Biochemist: The target is a bacterial phosphoribosylpyrophosphate synthetase, with this sequence: MSIHAYRTVAEAVRALEQRGFTANFELIGKTFRAVESGKTFAPGDLTIVEHHRFEGASDPEELAVVYAIQAKDGTRGTLVDAYGVYANPDLSAFLKDVSIQEDRAA

The starting nanobody is: EVQLQESGGGLVQAGGSLRLSCAASGRTSSIAAMGWFRQAPGKEREFVAEINLGLDLTYYADSVKGRFTISRDNAKNTVYLQMNSLKPEDTAVYYCAAILSDDDAKYYWGQGTQVTVSS

Predicted structure:
């Protein structure tokens, strides 16, 4: 269970950008897309490399999650879930089929 | 169906500011995101900014970060692009774009508004 997080969503996104996760991803309806290019991805195209959780100061249901994601075409970017973990059922359903690359000891 | 109408383009000197507006009409309740793209002569259309209306998150191209701000007016289904510290390389036709939640991967486009930044 993770007990560490960046202080803010913005801090996490900035750190991930420095590591090459420079694209922005979003889910619109059921369509997962890179904002800048408009390119769309299926769950099988994507791997979650890491994630970071954030707790709202006034409402625990306002937990944010930032995902670092690698696509098969080489796109690396971030996805921000700003209204708490899986409050969006379409996002939850999409992410269920996305591979997760856990940080395992070699 | 969604219709988009841009306004606010024009000629401005380098270092100046302009504010673009995009008014949406039609099925506006289905709009999930609105944004701006631009196309300079001889170049591909490129992303400028987007606001995700469901999450209230904003995104910017690297070339405009810190100079441009996208915002919205919930009461009128209008988005704005405040462009500060304009440079000659910002010269382009600026297009408003919208994405509906129920119409996958389809952009709805405005007619465009010309922005010309002179030295």
């Amino acid at each position: 269970m993770s007990i560490h997080a960046y202080r803010t969503v913005a801090e996490a996104v900035r750190a991930l950008e420095q590591r090459g996760f420079t694209a922005n991803f979003e889910l619109i309806g059921k369509t997962f897309r890179a904002v800048e290019s408009g390119k769309t991805f299926a769950p099988g195209d994507l791997t979650i490399v890491e994630h970071h959780r954030f707790e709202g100061a006034s409402d625990p249901e306002e937990l944010a999650v930032v995902y670092a994601i690698q696509a098969k075409d080489g796109t690396r970017g971030t996805l921000v879930d700003a209204y708490g973990v899986y409050a969006n059922p379409d996002l939850s359903a999409f992410l269920k089929d996305v591979s997760i690359q856990e940080d395992r000891a070699a | 169906e969604v219709q988009l109408q841009e306004s606010g383009g024009g000629l401005v000197q380098a270092g100046g500011s302009l504010r673009l507006s995009c008014a949406a009409s039609g099925r506006t309740s289905s709009i999930a995101a609105m944004g701006w793209f631009r196309q300079a002569p001889g170049k591909e259309r490129e992303f400028v900014a987007e606001i995700n209306l469901g999450l209230d998150l904003t995104y910017y191209a690297d070339s405009v970060k810190g100079r441009f701000t996208i915002s919205r007016d919930n009461a009128k289904n209008t988005v704005y692009l405040q462009m500060n510290s304009l440079k000659p390389e910002d010269t382009a036709v600026y297009y408003c774009a919208a994405i509906l939640s129920d119409d996958d991967a389809k952009y709805y486009w405005g007619q465009g508004t010309q922005v010309t930044v002179s030295s």

Structural biologist: All the structures, and the effect of every sequence change, are inferred from computer predictions rather than measured.

Biochemist: Numbering straight along each chain, what does p.Asp56Met in the nanobody's CDR2 do?

Structural biologist: Predicted binding is much weaker. Asp56 has no consistent contact with the target, yet with methionine there the nanobody cannot be placed reliably. The contacts don't explain this, and the starting design remains the incumbent.

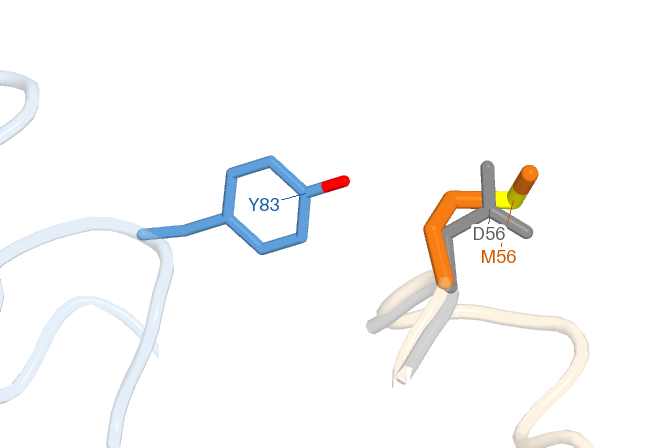
The p.Asp56Met mutant overlaid on the incumbent's pose near target Tyr83, with the old side chain gray, the new one orange and target residues blue. In every panel, a dashed line is a polar contact in that particular model; a bond that most other predictions lack is treated as absent in the text.

Biochemist: What about p.Ala33Met, in CDR1?

Structural biologist: This mutant is predicted to bind far worse. The binder's Ala33 just grazes target Ile28, and methionine leaves the binding arrangement uncertain. There may be too little room for a long side chain.

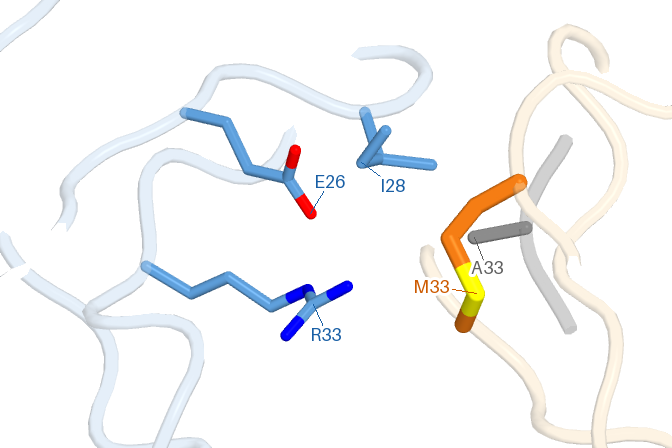
The p.Ala33Met mutation with target Glu26, Ile28 and Arg33.

Biochemist: And p.Ile99Leu, in CDR3?

Structural biologist: Predicted binding is stronger, and this becomes the incumbent. Leucine rests against target Ile28 and Arg33, as isoleucine does, while the binder's Ala105 gains contact with target Ile28 and Thr31. Moving the branch one carbon farther from the backbone keeps the side chain hydrophobic and may let the loop settle more snugly.

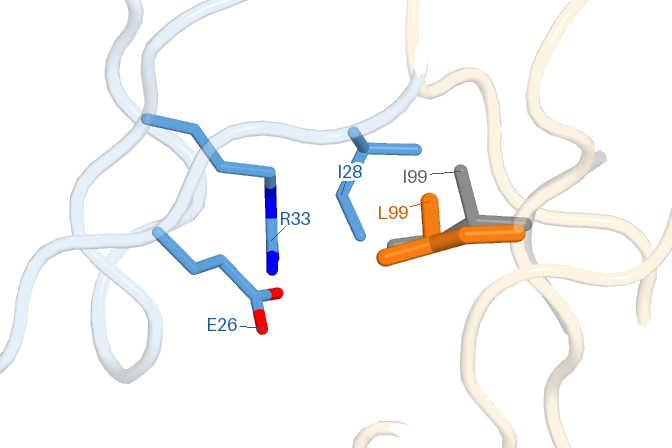
The p.Ile99Leu mutation with target Glu26, Ile28 and Arg33.

Biochemist: With Leu99 in place, how does its neighbour take p.Leu100Trp?

Structural biologist: The mutant is predicted to bind much worse. Leu100 only brushes target Ile28, and tryptophan yields no dependable model of the complex. So light a contact explains little, though the large ring might disturb CDR3 itself.

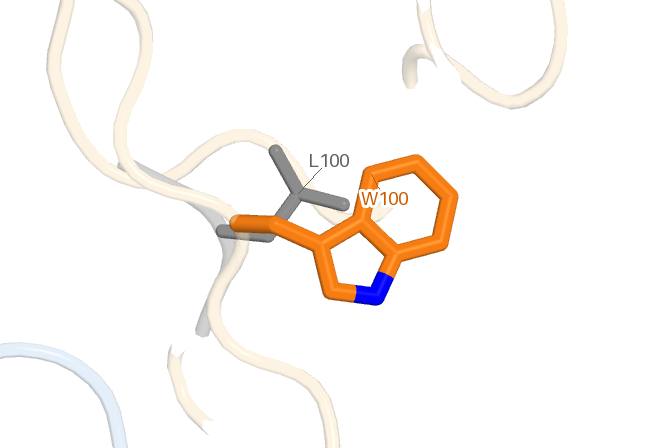
The p.Leu100Trp mutant overlaid on the incumbent's pose, with no target residue near enough to draw.

Biochemist: One position along, what comes of p.Ser101Ala?

Structural biologist: Much weaker predicted binding. Ser101 skims target Ile28, Gly29 and Lys30, and with alanine the nanobody's position becomes doubtful. Only a hydroxyl is removed, so perhaps that group supports the loop's shape; no hydrogen bond to the target accounts for it.

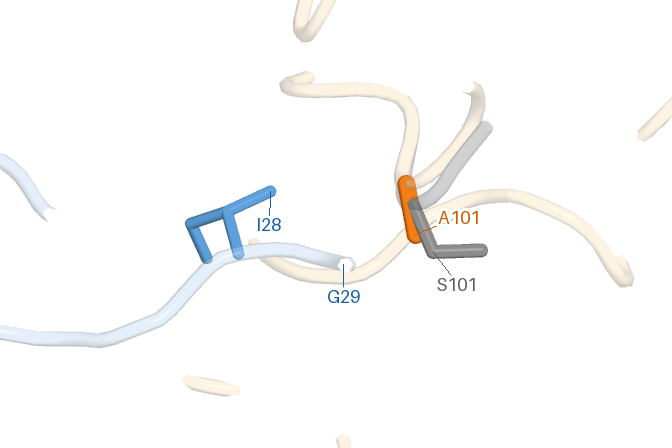
The p.Ser101Ala mutant overlaid on the incumbent's pose, with target Ile28 and Gly29.

Biochemist: How does p.Tyr107Glu, also in CDR3, fare?

Structural biologist: It is predicted to bind far worse. Tyr107 hydrogen-bonds to target Arg33, whereas the glutamate mutant has no trustworthy docking. Glutamate could pair with arginine in principle, but it is shorter and lacks the ring, so it may be unable to take tyrosine's place.

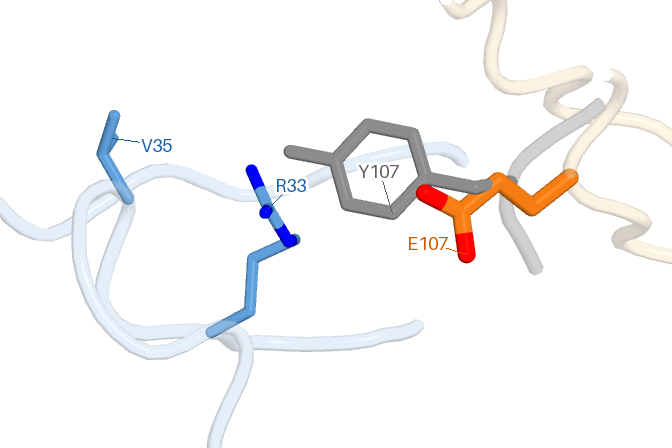
The p.Tyr107Glu mutant overlaid on the incumbent's pose, with target Arg33 and Val35.

Biochemist: Back at binder position 99, what about p.Leu99Phe?

Structural biologist: Predicted binding is far weaker. Leucine sits against target Ile28 and Arg33, but phenylalanine gives no reliable arrangement. Both are hydrophobic, so the likely difficulty is fitting a broad, rigid ring into that space.

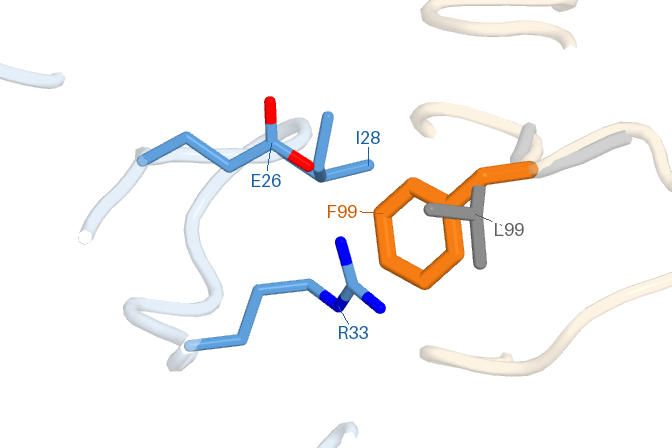
The p.Leu99Phe mutant overlaid on the incumbent's pose, with target Glu26, Ile28 and Arg33.

Biochemist: What happens with p.Glu50Tyr, in CDR2?

Structural biologist: The nanobody is predicted to bind much worse. Glu50 forms a salt bridge with target Arg33 and touches Val35, although it lies near the like charge of target Glu26. Tyrosine keeps the Val35 contact and both touches and hydrogen-bonds to Glu26, which also gains contacts from binder Asn52 and Tyr59.

However, the salt bridge goes, as do binder Tyr107's hydrogen bond to Arg33 and Ala105's contact with target Ile28. I infer that holding Arg33 is worth more than relieving the repulsion.

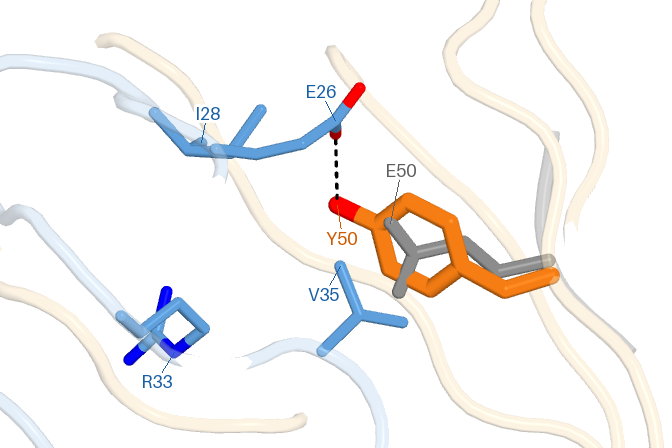
The p.Glu50Tyr mutation with target Glu26, Ile28, Arg33 and Val35.

Biochemist: In CDR1, what does p.Ala32Phe do?

Structural biologist: It makes predicted binding much weaker. Ala32 sets its methyl group against target Ile28, and with phenylalanine the complex is poorly defined. Where a methyl already reaches the target, a ring probably crowds it.

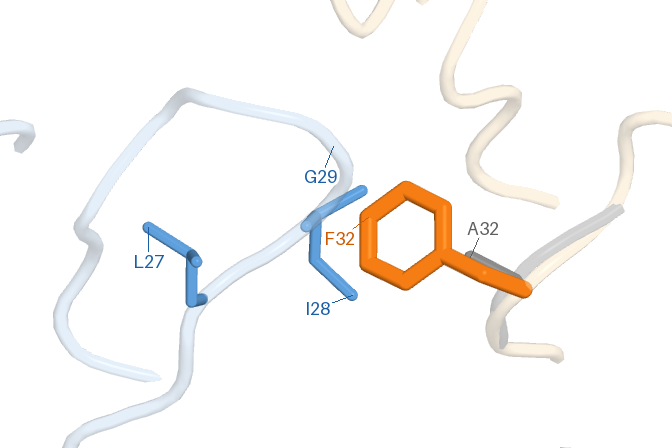
The p.Ala32Phe mutant overlaid on the incumbent's pose, with target Leu27, Ile28 and Gly29.

Biochemist: And p.Leu99Tyr, in CDR3?

Structural biologist: Far weaker binding is predicted. Leucine's fit against target Ile28 and Arg33 gives way to an uncertain placement. Tyrosine's hydroxyl brings no rescue relative to the incumbent, and both aromatic results suggest that this site prefers an aliphatic shape.

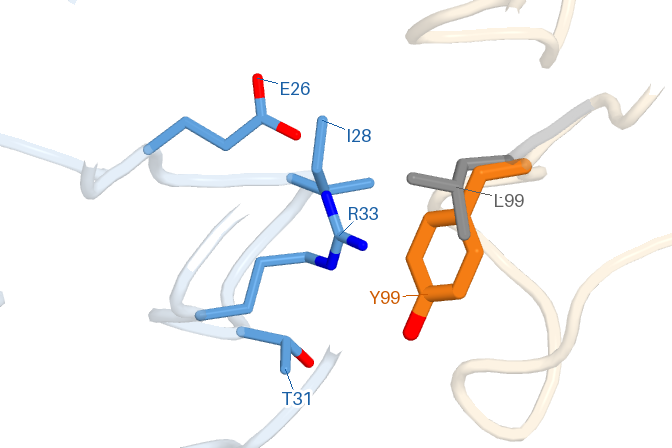
The p.Leu99Tyr mutant overlaid on the incumbent's pose, with target Glu26, Ile28, Thr31 and Arg33.

Biochemist: What about tyrosine in CDR1, with p.Ala32Tyr?

Structural biologist: That mutant is also predicted to bind much worse. No dependable arrangement replaces alanine's contact with target Ile28. As with phenylalanine, bulk is the plausible cause.

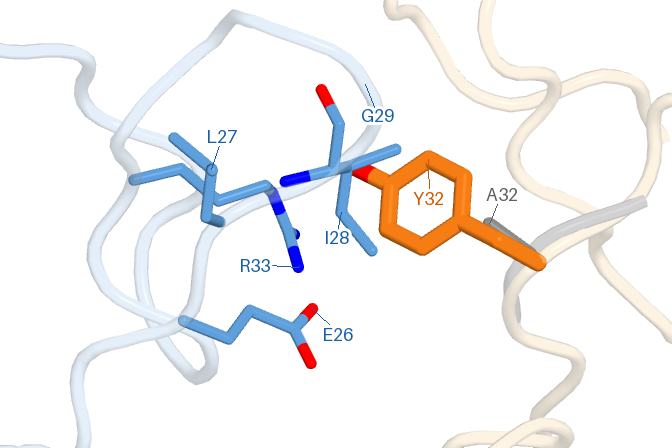
The p.Ala32Tyr mutant overlaid on the incumbent's pose, with target residues including Leu27, Ile28 and Gly29.

Biochemist: What is the effect of p.Asn52Lys, in CDR2?

Structural biologist: Predicted binding becomes far weaker. Asn52 hydrogen-bonds to target Glu26, and the lysine mutant cannot be docked with any certainty. A positive charge might seem to suit glutamate, but lysine may overshoot a spot that a short amide fits, and target Arg33 is also nearby.

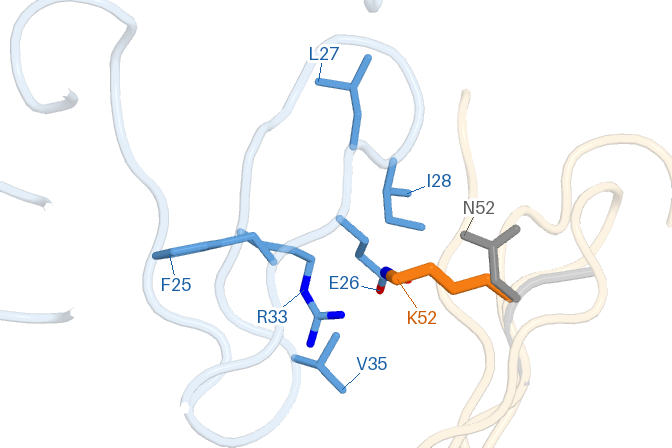
The p.Asn52Lys mutant overlaid on the incumbent's pose, with target residues including Glu26, Arg33 and Val35.

Biochemist: How about an aliphatic side chain in CDR1, with p.Ala32Leu?

Structural biologist: It is predicted to bind far worse. Alanine nestles against target Ile28, while leucine leaves the nanobody's placement unresolved. That points to size, rather than aromatic character, as the problem here.

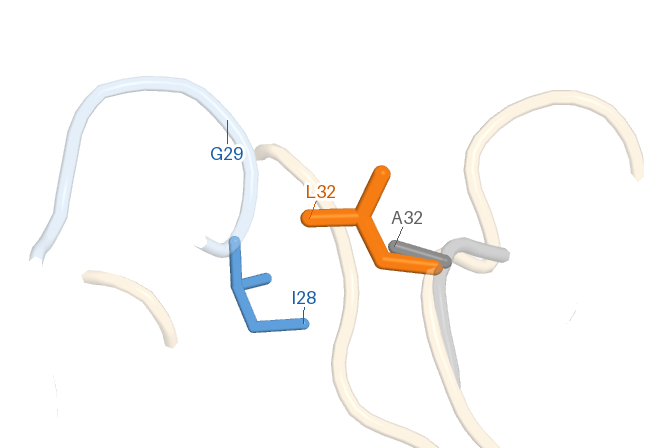
The p.Ala32Leu mutant overlaid on the incumbent's pose, with target Ile28 and Gly29.

Biochemist: What does p.Leu57Tyr do in CDR2?

Structural biologist: The mutant is predicted to bind better, and it takes over as the incumbent. Leucine contacts target Val80; tyrosine keeps that contact and also reaches Val9, on a target helix. The binder's Leu55 gains contact with target Asp81 as well. The ring apparently has room here to span two hydrophobic side chains.

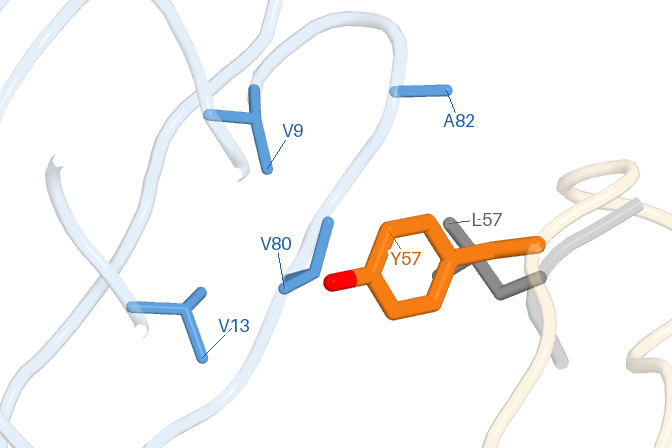
The p.Leu57Tyr mutation with target Val9, Val13, Val80 and Ala82.

Biochemist: Now carrying Leu99 and Tyr57, how does the nanobody respond to p.Ser101Gly?

Structural biologist: Its predicted binding is weaker. Serine grazes target Ile28 and Gly29; glycine grazes those and Lys30, while binder Leu55 loses its contact with target Asp81. The local contacts explain little, but glycine, like alanine, lacks the hydroxyl that may help organize CDR3.

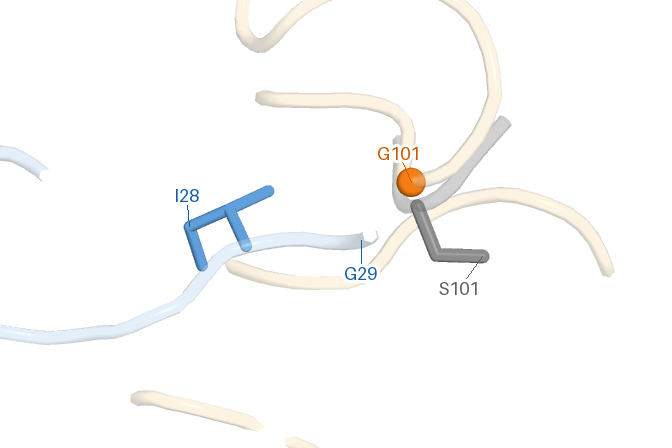
The p.Ser101Gly mutation with target Ile28 and Gly29.

Biochemist: And p.Tyr57Val, in CDR2?

Structural biologist: Predicted binding is much weaker. Where tyrosine lies against target Val9 and Val80, valine only just reaches Val80, and binder Leu55 again loses target Asp81. Valine, leucine and tyrosine together suggest that this position rewards reach across the hydrophobic patch.

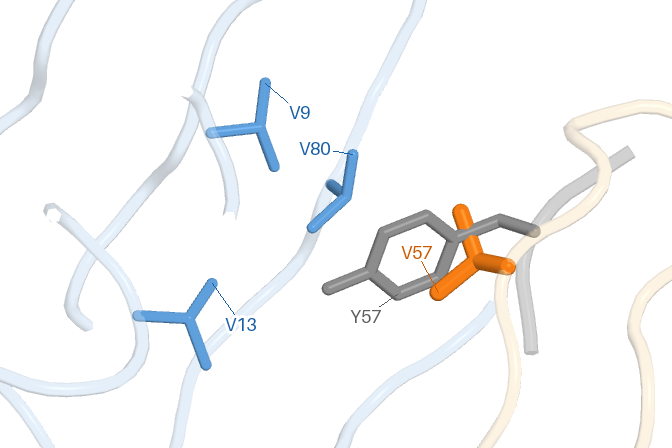
The p.Tyr57Val mutation with target Val9, Val13 and Val80.

Biochemist: What follows from p.Ala105Asp, in CDR3?

Structural biologist: The mutant is predicted to bind worse. Alanine sits against target Ile28 and Thr31, whereas aspartate makes no lasting contact. Binder Asp104 now touches target Ile28 and Gly29 and hydrogen-bonds to the backbone of Lys30, but binder Glu50 loses its salt bridge to target Arg33. A charge beside Ile28 probably shifts the loop, and the new contacts seem not to repay the losses.

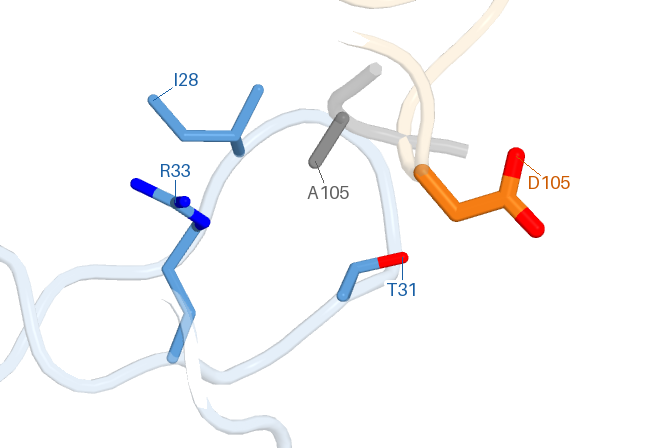
The p.Ala105Asp mutation with target Ile28, Thr31 and Arg33.

Biochemist: What about p.Ala32Gly, in CDR1?

Structural biologist: Weaker binding is predicted. Without the methyl group, the contact with target Ile28 becomes marginal, and binder Glu50 loses contact with target Val35. There are gains: binder Asn52 hydrogen-bonds to the backbone of target Leu27, and binder Leu55 touches target Glu26 and forms a backbone-to-backbone hydrogen bond with Ala82. Even so, alanine appears the best fit, with glycine too small and the other replacements too large.

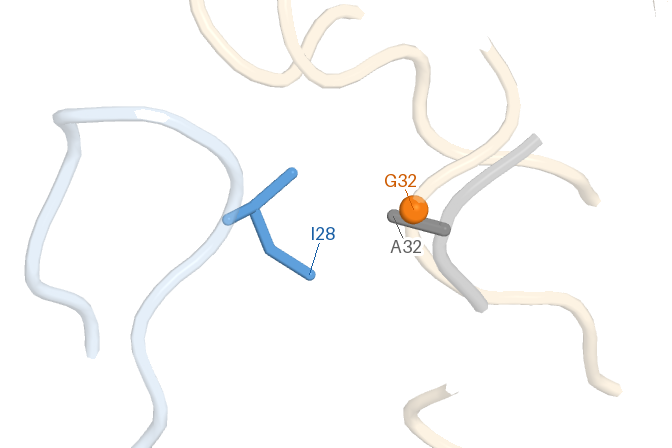
The p.Ala32Gly mutation with target Ile28.

Biochemist: Which design comes out best overall?

Structural biologist: The incumbent carrying p.Ile99Leu and p.Leu57Tyr. It is predicted to bind far better than the starting nanobody, and its interface is modelled with confidence. Its sequence is: EVQLQESGGGLVQAGGSLRLSCAASGRTSSIAAMGWFRQAPGKEREFVAEINLGLDYTYYADSVKGRFTISRDNAKNTVYLQMNSLKPEDTAVYYCAALLSDDDAKYYWGQGTQVTVSS

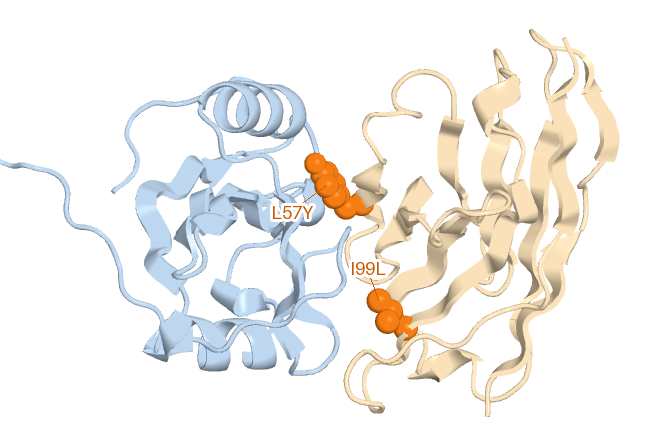
The whole final complex, with the target pale blue, the binder pale orange and the side chains that differ from the start as orange spheres.

Biochemist: So what does this target want from a binder?

Structural biologist: The predictions favor a close, nonpolar fit around target Ile28, supplied by small alanines at binder positions 32 and 105 and leucine at 99. The patch at target Val9 and Val80 suits something larger, such as binder Tyr57. Among the polar contacts, they favor holding target Arg33 with both Glu50 and Tyr107, and meeting target Glu26 with the short, neutral Asn52.

The modelled interface also includes binder Phe47 against target Val35 and Glu36, Tyr59 against Asn24 and Val35, Leu55 against Asp81, and a salt bridge from Lys65 to Glu17, though none of those binder positions is varied here.

In the binder, the predictions argue against extra bulk at 32, 33 and 100, rings at 99, a short side chain at 57, lysine at 52, aspartate at 105, and giving up either partner of target Arg33. They also favor keeping Asp56 and Ser101, which are sensitive to change despite having little direct contact with the target.